The starting design is a 123-residue nanobody set against a protein-L-isoaspartate O-methyltransferase from Alphaproteobacteria. Its three binding loops, CDR1 to CDR3, lie across a largely nonpolar surface of helices and loops. All structures and binding outcomes here come from computational prediction, not measurement.

Target sequence: MTEPNFAAMRAAMVENQLRTSDVNDVRVIAAMAQVPREAFVPVTRQAMAYIDRPVPLADGRALNPPLATGRLLTEAAVRRGEKVLLVGAATGYTAALLAAMGAQVTAVDDAALLTPDGTSSVAPLAGVTLAPGTLAGGAPANGPYAVIIIDGAIEEVPGALVEQLGDGGRMATGLIDKGVTRLAIGRKSGDAFGLTHVADIEMVVLPGFARPKTFVF

Starting nanobody: QVQLVETGGGLVQAGGSLRLSCAASGSTSRILGMGWFRQAPGKEREFVATILSFADNTYYADSVKGRFTISRDNGKNMVYLQMHSLKPEDTAIYYCAAAKGPENGGRFFKIYWGQGTQVTVSS

Modelled complex:
Amino acid sequence: MTEPNFAAMRAAMVENQLRTSDVNDVRVIAAMAQVPREAFVPVTRQAMAYIDRPVPLADGRALNPPLATGRLLTEAAVRRGEKVLLVGAATGYTAALLAAMGAQVTAVDDAALLTPDGTSSVAPLAGVTLAPGTLAGGAPANGPYAVIIIDGAIEEVPGALVEQLGDGGRMATGLIDKGVTRLAIGRKSGDAFGLTHVADIEMVVLPGFARPKTFVF
Amino acid sequence: QVQLVETGGGLVQAGGSLRLSCAASGSTSRILGMGWFRQAPGKEREFVATILSFADNTYYADSVKGRFTISRDNGKNMVYLQMHSLKPEDTAIYYCAAAKGPENGGRFFKIYWGQGTQVTVSS
Repeated sequence: MTEPNFAAMRAAMVENQLRTSDVNDVRVIAAMAQVPREAFVPVTRQAMAYIDRPVPLADGRALNPPLATGRLLTEAAVRRGEKVLLVGAATGYTAALLAAMGAQVTAVDDAALLTPDGTSSVAPLAGVTLAPGTLAGGAPANGPYAVIIIDGAIEEVPGALVEQLGDGGRMATGLIDKGVTRLAIGRKSGDAFGLTHVADIEMVVLPGFARPKTFVF
Repeated sequence: QVQLVETGGGLVQAGGSLRLSCAASGSTSRILGMGWFRQAPGKEREFVATILSFADNTYYADSVKGRFTISRDNGKNMVYLQMHSLKPEDTAIYYCAAAKGPENGGRFFKIYWGQGTQVTVSS
């Protein structure tokens, strides 16, 4: 059987999806042109890897559409050498993009996803440290972070993640409200943290961020 | 499956050099990065160096930075560890490791290990 020409599909993703849709950071474009997205999806789904749709993964998870990933990283504006917390690492696609951009990445996801045989991984992708744990809990031991990237849509940003963001740091995340997903940028200055809506864009909803039920009698 | 075969280990005097090689074979199309770990007698396995398969990004442990260089041969799934200025403290079994993307189910990448090659640095 002839394998699909993934290199051609990747080039078409860059030219037809990313450059045409406000993914204009040359570092993001270069990373997305290099990183083999097909290696981060199940073998049975590799034909979907470069279509601008979510790619289903295990346990109800999915990779974001390529455009959503490109826009998220463009707005995050990560520089070489910056410490980045990646929340929702899943199969590691966004972690690999950040590593290709030269970031120092701490990647958070459920232990079942990151260490499925029950062992802590100490054999990281170059530039990527694995931090099995809850998505909302982040990885405080390696903090503070210059950038926090939440790789999907959540109902609200947990205070624990804001606390892990360094002064002057920024956060790129998806937000979901009433079924609409949005890209947002957060910034921290002193004790203040604020989010700005950037665009309505399809993003995969991440588990573990439902608003706590507040019971006032 | 991925098989990793290390070569180049041996006995060397302090201050000397060695070059380790690791060849990956089998289902190698989804290898994301390769690297070296080592285990000295009575110690836990520790990270030495890694390199991405799709970019030139490298990472080194502080204890070897400036003395060891990791490199790869594009398209051949080979990784090399050039070791200079060797010290007795570098004596260990050196293991090649490869991080491979998910096979099924969409889990994070899986780590494959070689059998190891002994490096002994005499004073």

Residues are numbered sequentially along each chain, not by an antibody scheme. In CDR1, R30 hydrogen-bonds to the backbone of target E38, A39 and V41. In CDR2, L52 rests against target A99, L125 and A126, and F54 against target V35, P36 and A96. CDR3 reaches from target F40 to P124. Every edit is made in the binder, on the parent sequence, meaning the best design so far.

## Mutant 1: F108→W

F108 in CDR3 lies among target A89, T91, G92, L114 and L130, with a backbone hydrogen bond to target L113. Relative to the start, F108→W makes the predicted interaction stronger, and the mutant becomes the parent sequence. The tryptophan meets target A90, T91 and L113. Its larger ring may fill this site better, though the contacts alone do not show why.

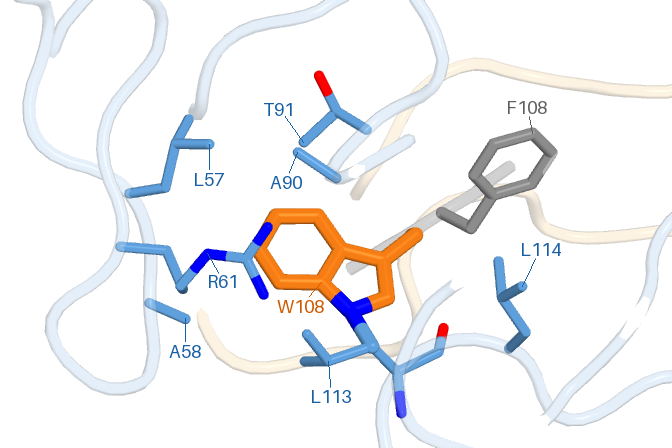
F108→W near target A90, T91, L113 and L114, with the old side chain gray, the new one orange and target residues blue. Only one of the repeated predictions is pictured each time, with dashes for its possible hydrogen bonds; the text counts only contacts that most of the models share.

## Mutant 2: N104→S/I111→T

In CDR3, N104 hydrogen-bonds to the backbone of target V43, and I111 leans on target P124. Predicted engagement is comparable to that of the parent sequence, which stays. Serine only grazes target P42, while threonine keeps the P124 contact. A new backbone bond between binder G106 and target A58 may offset the lost one.

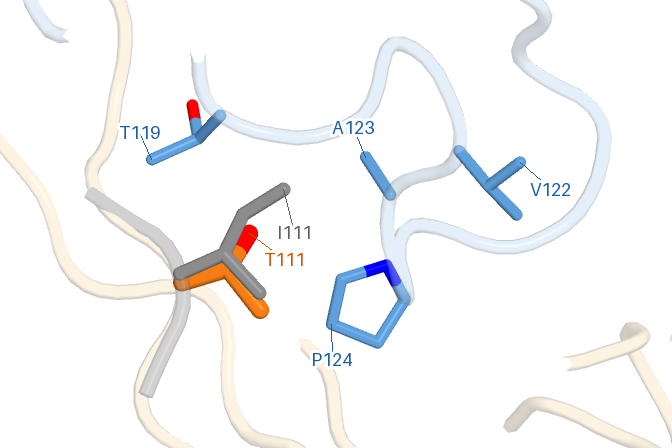
I111→T beside target V122, A123 and P124.

## Mutant 3: R107→Y

R107 in CDR3 has no steady target contact in the parent sequence. Computed affinity shows no real departure with tyrosine, and the edit is dropped. Y107 lies against target A58, D59 and L113 and hydrogen-bonds to D59 and T91. Why these additions bring no gain is unclear.

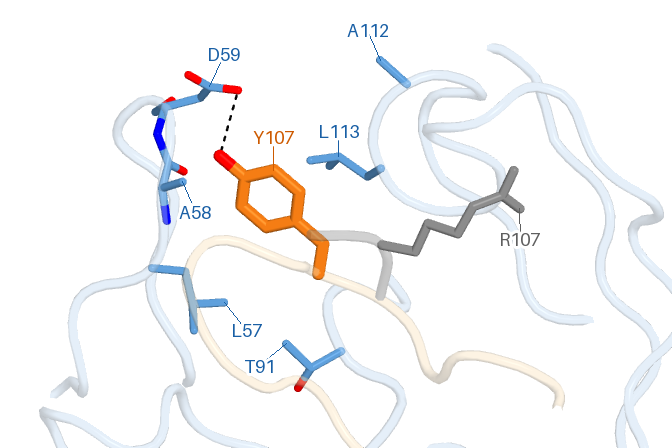
R107→Y near target A58, D59, T91 and L113, with the old binder laid onto the new pose.

## Mutant 4: G33→S

G33 in CDR1 only brushes target P124 and L125. The predicted consequence of G33→S is weakened binding, so glycine stays. Serine touches target L125 and hydrogen-bonds to the backbone of P124. That bond may not repay the cost of fitting a polar side chain into a close, nonpolar space.

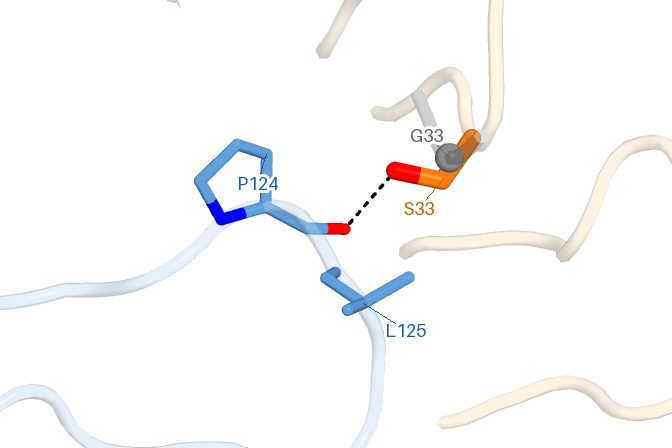
G33→S beside target P124 and L125.

## Mutant 5: F109→P

F109 in CDR3 rests on target L125 and L130. With F109→P, binding is expected to strengthen, and the edit is carried forward. Proline itself scarcely reaches target T91, but binder E103 gains contact with target V43, and R107 with target A58. The benefit is plausibly indirect, with proline restricting the loop to a useful shape.

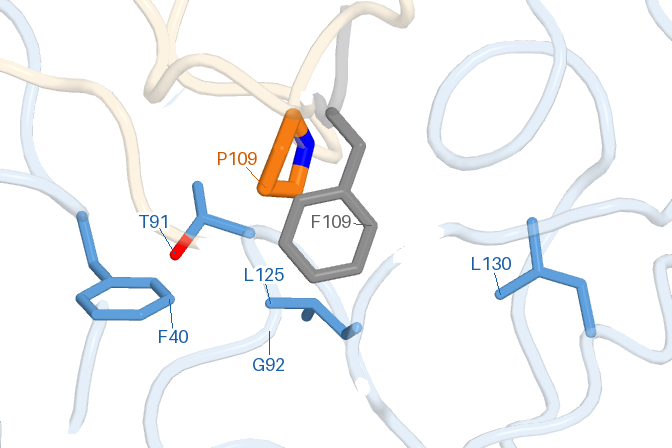
F109→P near target T91, L125 and L130.

## Mutant 6: T50→S/G105→V

T50 in CDR2 touches target P124 and A126, while G105 in CDR3 skims target P42. Following these edits, the complex shows improved predicted binding, and both enter the parent sequence. Serine retains the A126 contact, valine settles against target A58, and binder G106 gains a backbone bond to A58. Better seating of CDR3 on that strand is a possible reason, but neither edit is tested alone.

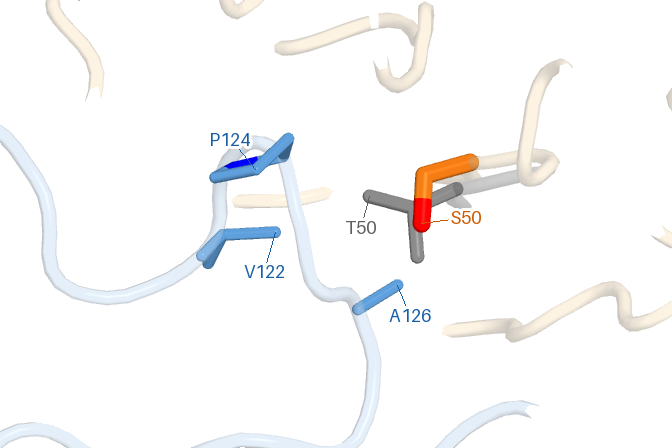
T50→S near target V122, P124 and A126.

## Mutant 7: E103→W/W108→F

E103 in CDR3 contacts target V43 and shares a backbone bond with it. W108 now sits in a broad pocket that includes target T91, L114, L125, V128 and L130. The pair makes the predicted interaction weaker and is set aside. W103 preserves the V43 contacts, but F108 no longer reaches target P124, L125 or V128, and binder P102 leaves target F40 and V41. A less well filled pocket would agree with the first mutant, although W103 may contribute.

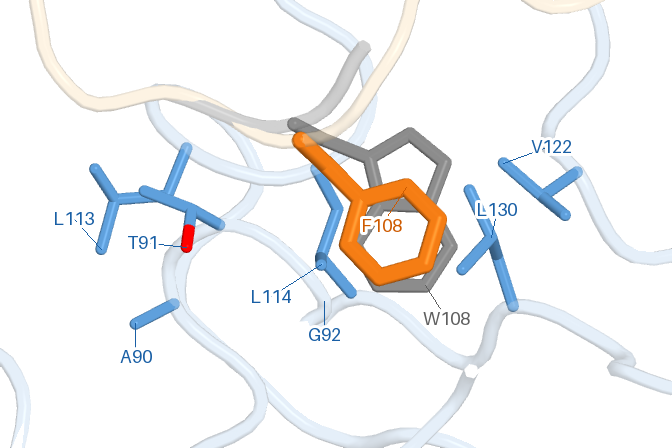
W108→F among target T91, G92, L114 and L130.

## Mutant 8: G101→S/P109→G

In CDR3, G101 lightly touches target A39, and P109 now rests on target P124. Modelled engagement is reduced, and the parent sequence stands. Serine hydrogen-bonds to the backbone of A39, but glycine holds no steady contact, and binder P102 and V105 lose packing. Glycine may loosen a loop that proline restrains, though the two edits cannot be separated.

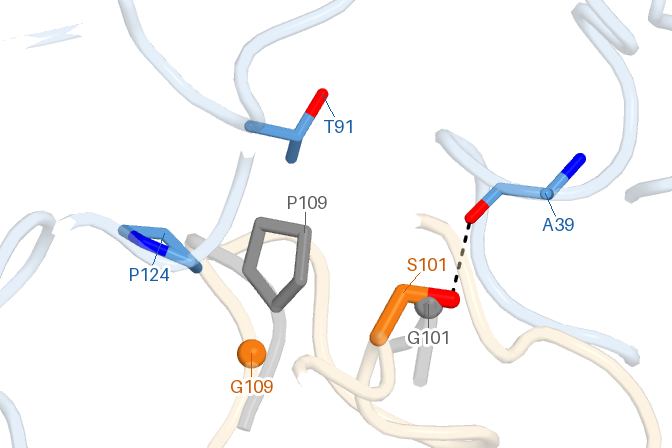
G101→S/P109→G near target A39, T91 and P124.

## Mutant 9: L32→F

L32 in CDR1 sits against target F40. Computed affinity declines with phenylalanine, so leucine is retained. The ring keeps F40 and reaches target A126, while neighboring contacts shift toward target L125 and binder A99 loses target P124. The extra bulk may disturb the surrounding fit.

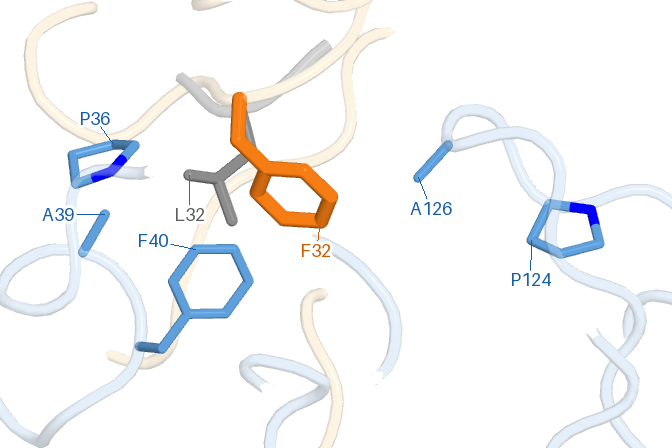
L32→F near target F40, P124 and A126.

## Mutant 10: G106→L

G106 in CDR3 forms a backbone hydrogen bond with target A58. The predicted consequence of G106→L is preserved binding, and the parent sequence is unchanged. Leucine packs against target L57, A58, R61 and L113, but the backbone bond disappears and binder P102 loses target F40 and V41. Gains and losses appear to cancel.

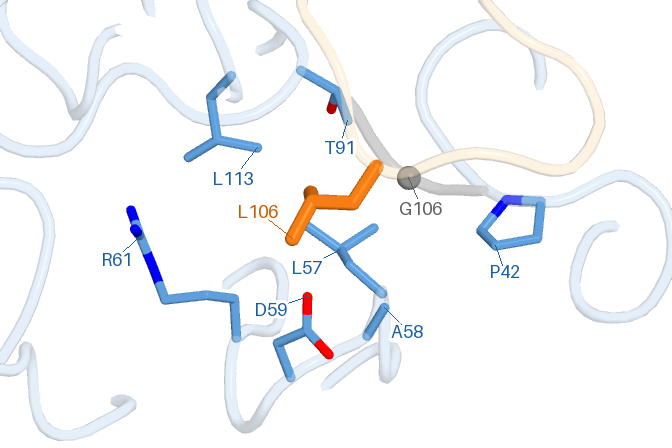
G106→L near target L57, A58, R61 and L113.

## Mutant 11: Y59→Q

Y59 in CDR2 lies over target A126 and G127 and hydrogen-bonds to the backbone of target A99. With Y59→Q, binding is expected to strengthen, and glutamine joins the parent sequence. It keeps the A126 contact and bonds to the G127 backbone, while binder F54 gains a backbone bond to target Q34. The slimmer, flexible side chain may let CDR2 settle more closely.

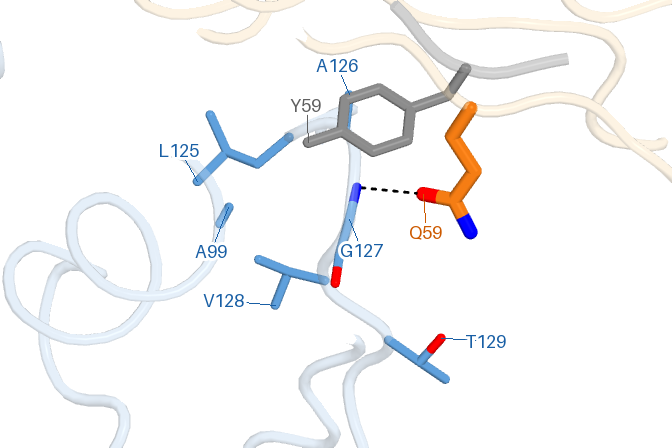
Y59→Q near target A99, A126 and G127.

## Mutant 12: V105→P/W108→V

V105 rests on target A58, and W108 fills its pocket, with backbone bonds to target A90 and L113. Following these edits, the complex shows impaired predicted binding, and neither is kept. Proline hardly reaches A58, and binder G106 loses its bond there. V108 touches only target L113, L114 and P116. Vacating much of the pocket is a likely cost, but proline may share responsibility.

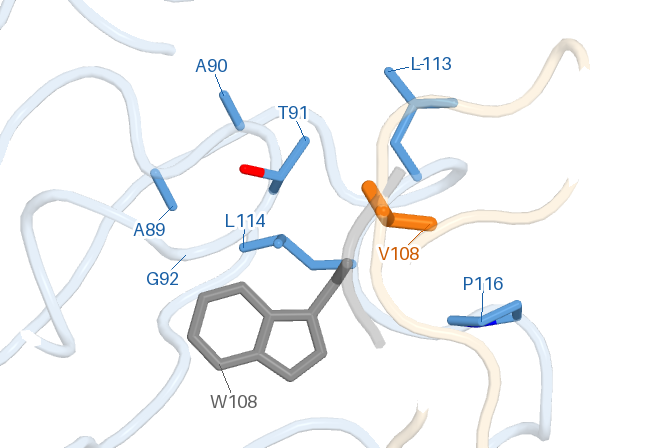
W108→V near target T91, L113, L114 and P116.

## Mutant 13: N57→F

N57 in CDR2 hydrogen-bonds to the backbone of target A99. N57→F makes the predicted interaction weaker, so asparagine stays. The ring lies against target G102, A126 and G127 but cannot supply the hydrogen bond, which seems to be worth more than the added packing.

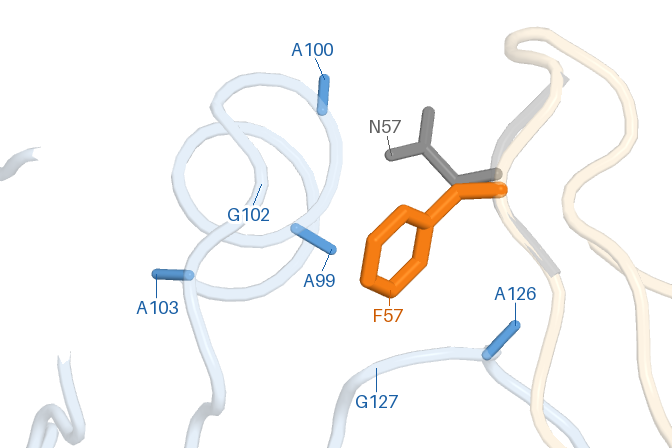
N57→F near target A99, G102, A126 and G127.

## Mutant 14: L52→T

L52 in CDR2 packs against target L125 and A126. Modelled engagement is greatly reduced with threonine, and the edit is discarded. T52 barely reaches A126, and binder F54 loses its bond to target Q34. A short, polar side chain probably leaves this nonpolar patch uncovered and unsettles the loop.

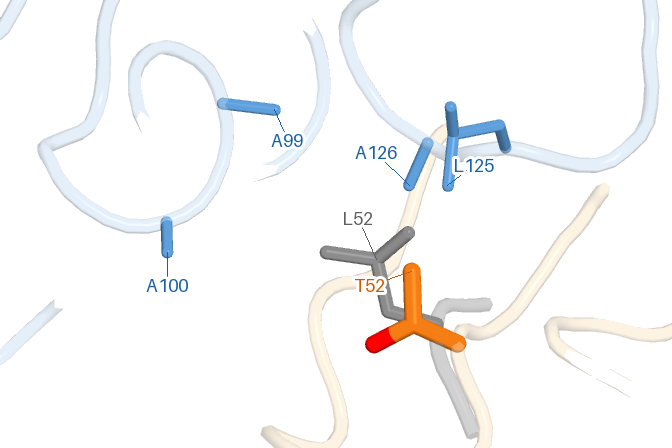
L52→T near target A99, L125 and A126.

## Mutant 15: F54→L

F54 in CDR2 covers target V35, P36 and A96, and its backbone bonds to target Q34. Computed affinity declines steeply with leucine, so phenylalanine remains. L54 retains only P36, and binder L52, Q59 and W108 also lose contacts. Hydrophobicity alone appears insufficient here, since the broad ring seems both to span the site and to position its neighbors.

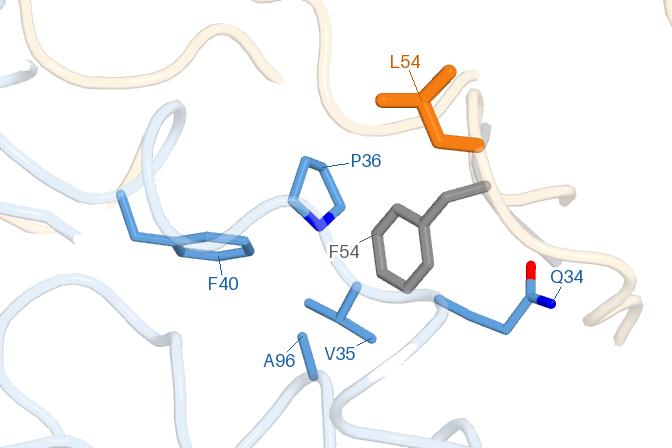
F54→L near target Q34, V35, P36 and A96.

## Mutant 16: A99→W

Binder A99 in CDR3 touches target A123 and P124. The predicted consequence of A99→W is weakened binding, and alanine is kept. Tryptophan adds contact with target L125 and a hydrogen bond to the A123 backbone, but binder I111 loses A123. The large ring may crowd a surface that is already well covered.

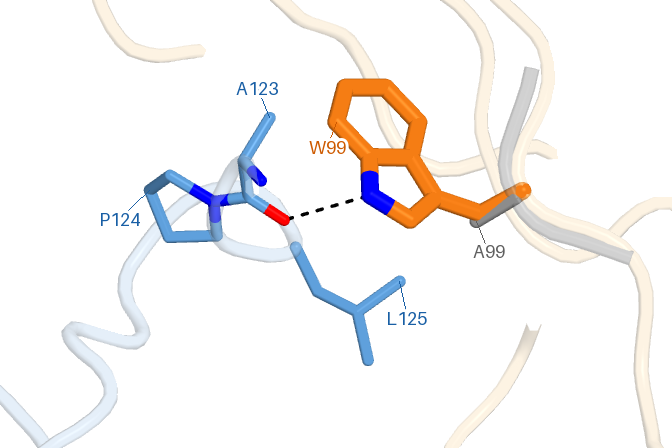
A99→W beside target A123, P124 and L125.

## The resulting design

The best design is mutant 11, carrying T50→S/Y59→Q/G105→V/F108→W/F109→P. It is predicted to bind far better than the start, with a confidently modelled interface.

Final nanobody: QVQLVETGGGLVQAGGSLRLSCAASGSTSRILGMGWFRQAPGKEREFVASILSFADNTQYADSVKGRFTISRDNGKNMVYLQMHSLKPEDTAIYYCAAAKGPENVGRWPKIYWGQGTQVTVSS

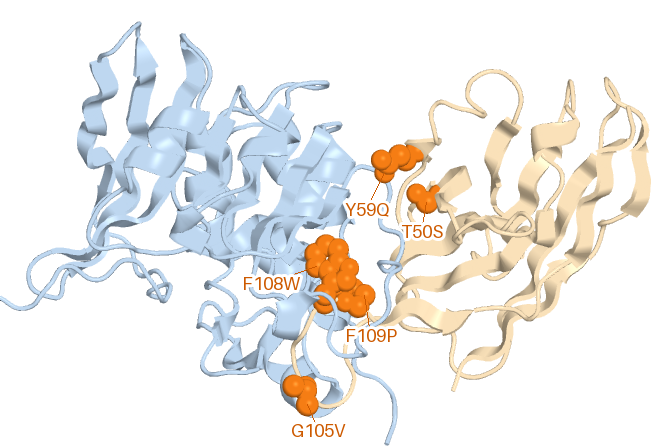
The whole final complex, with the target pale blue, the binder pale orange and side chains that differ from the start as orange spheres.

The predictions favor nonpolar anchors at three binder positions: leucine at 52 against target L125 and A126, an aromatic ring at 54 across target V35, P36 and A96, and tryptophan at 108 between target T91, L114 and L130. Around them, they favor amides at 57 and 59 that bond to the target backbone, and proline at 109, probably for loop shape. Serine at 50 and valine at 105 are supported only as a pair. R30 keeps backbone bonds to the target in the final model, but is never varied.

The changes to avoid, on these predictions, are smaller side chains at the anchors, especially 52 and 54, a ring in place of N57, and added bulk at binder 32, 33 or 99. Extra contacts at 106 or 107 bring no predicted gain, so a new contact is best judged together with what it displaces.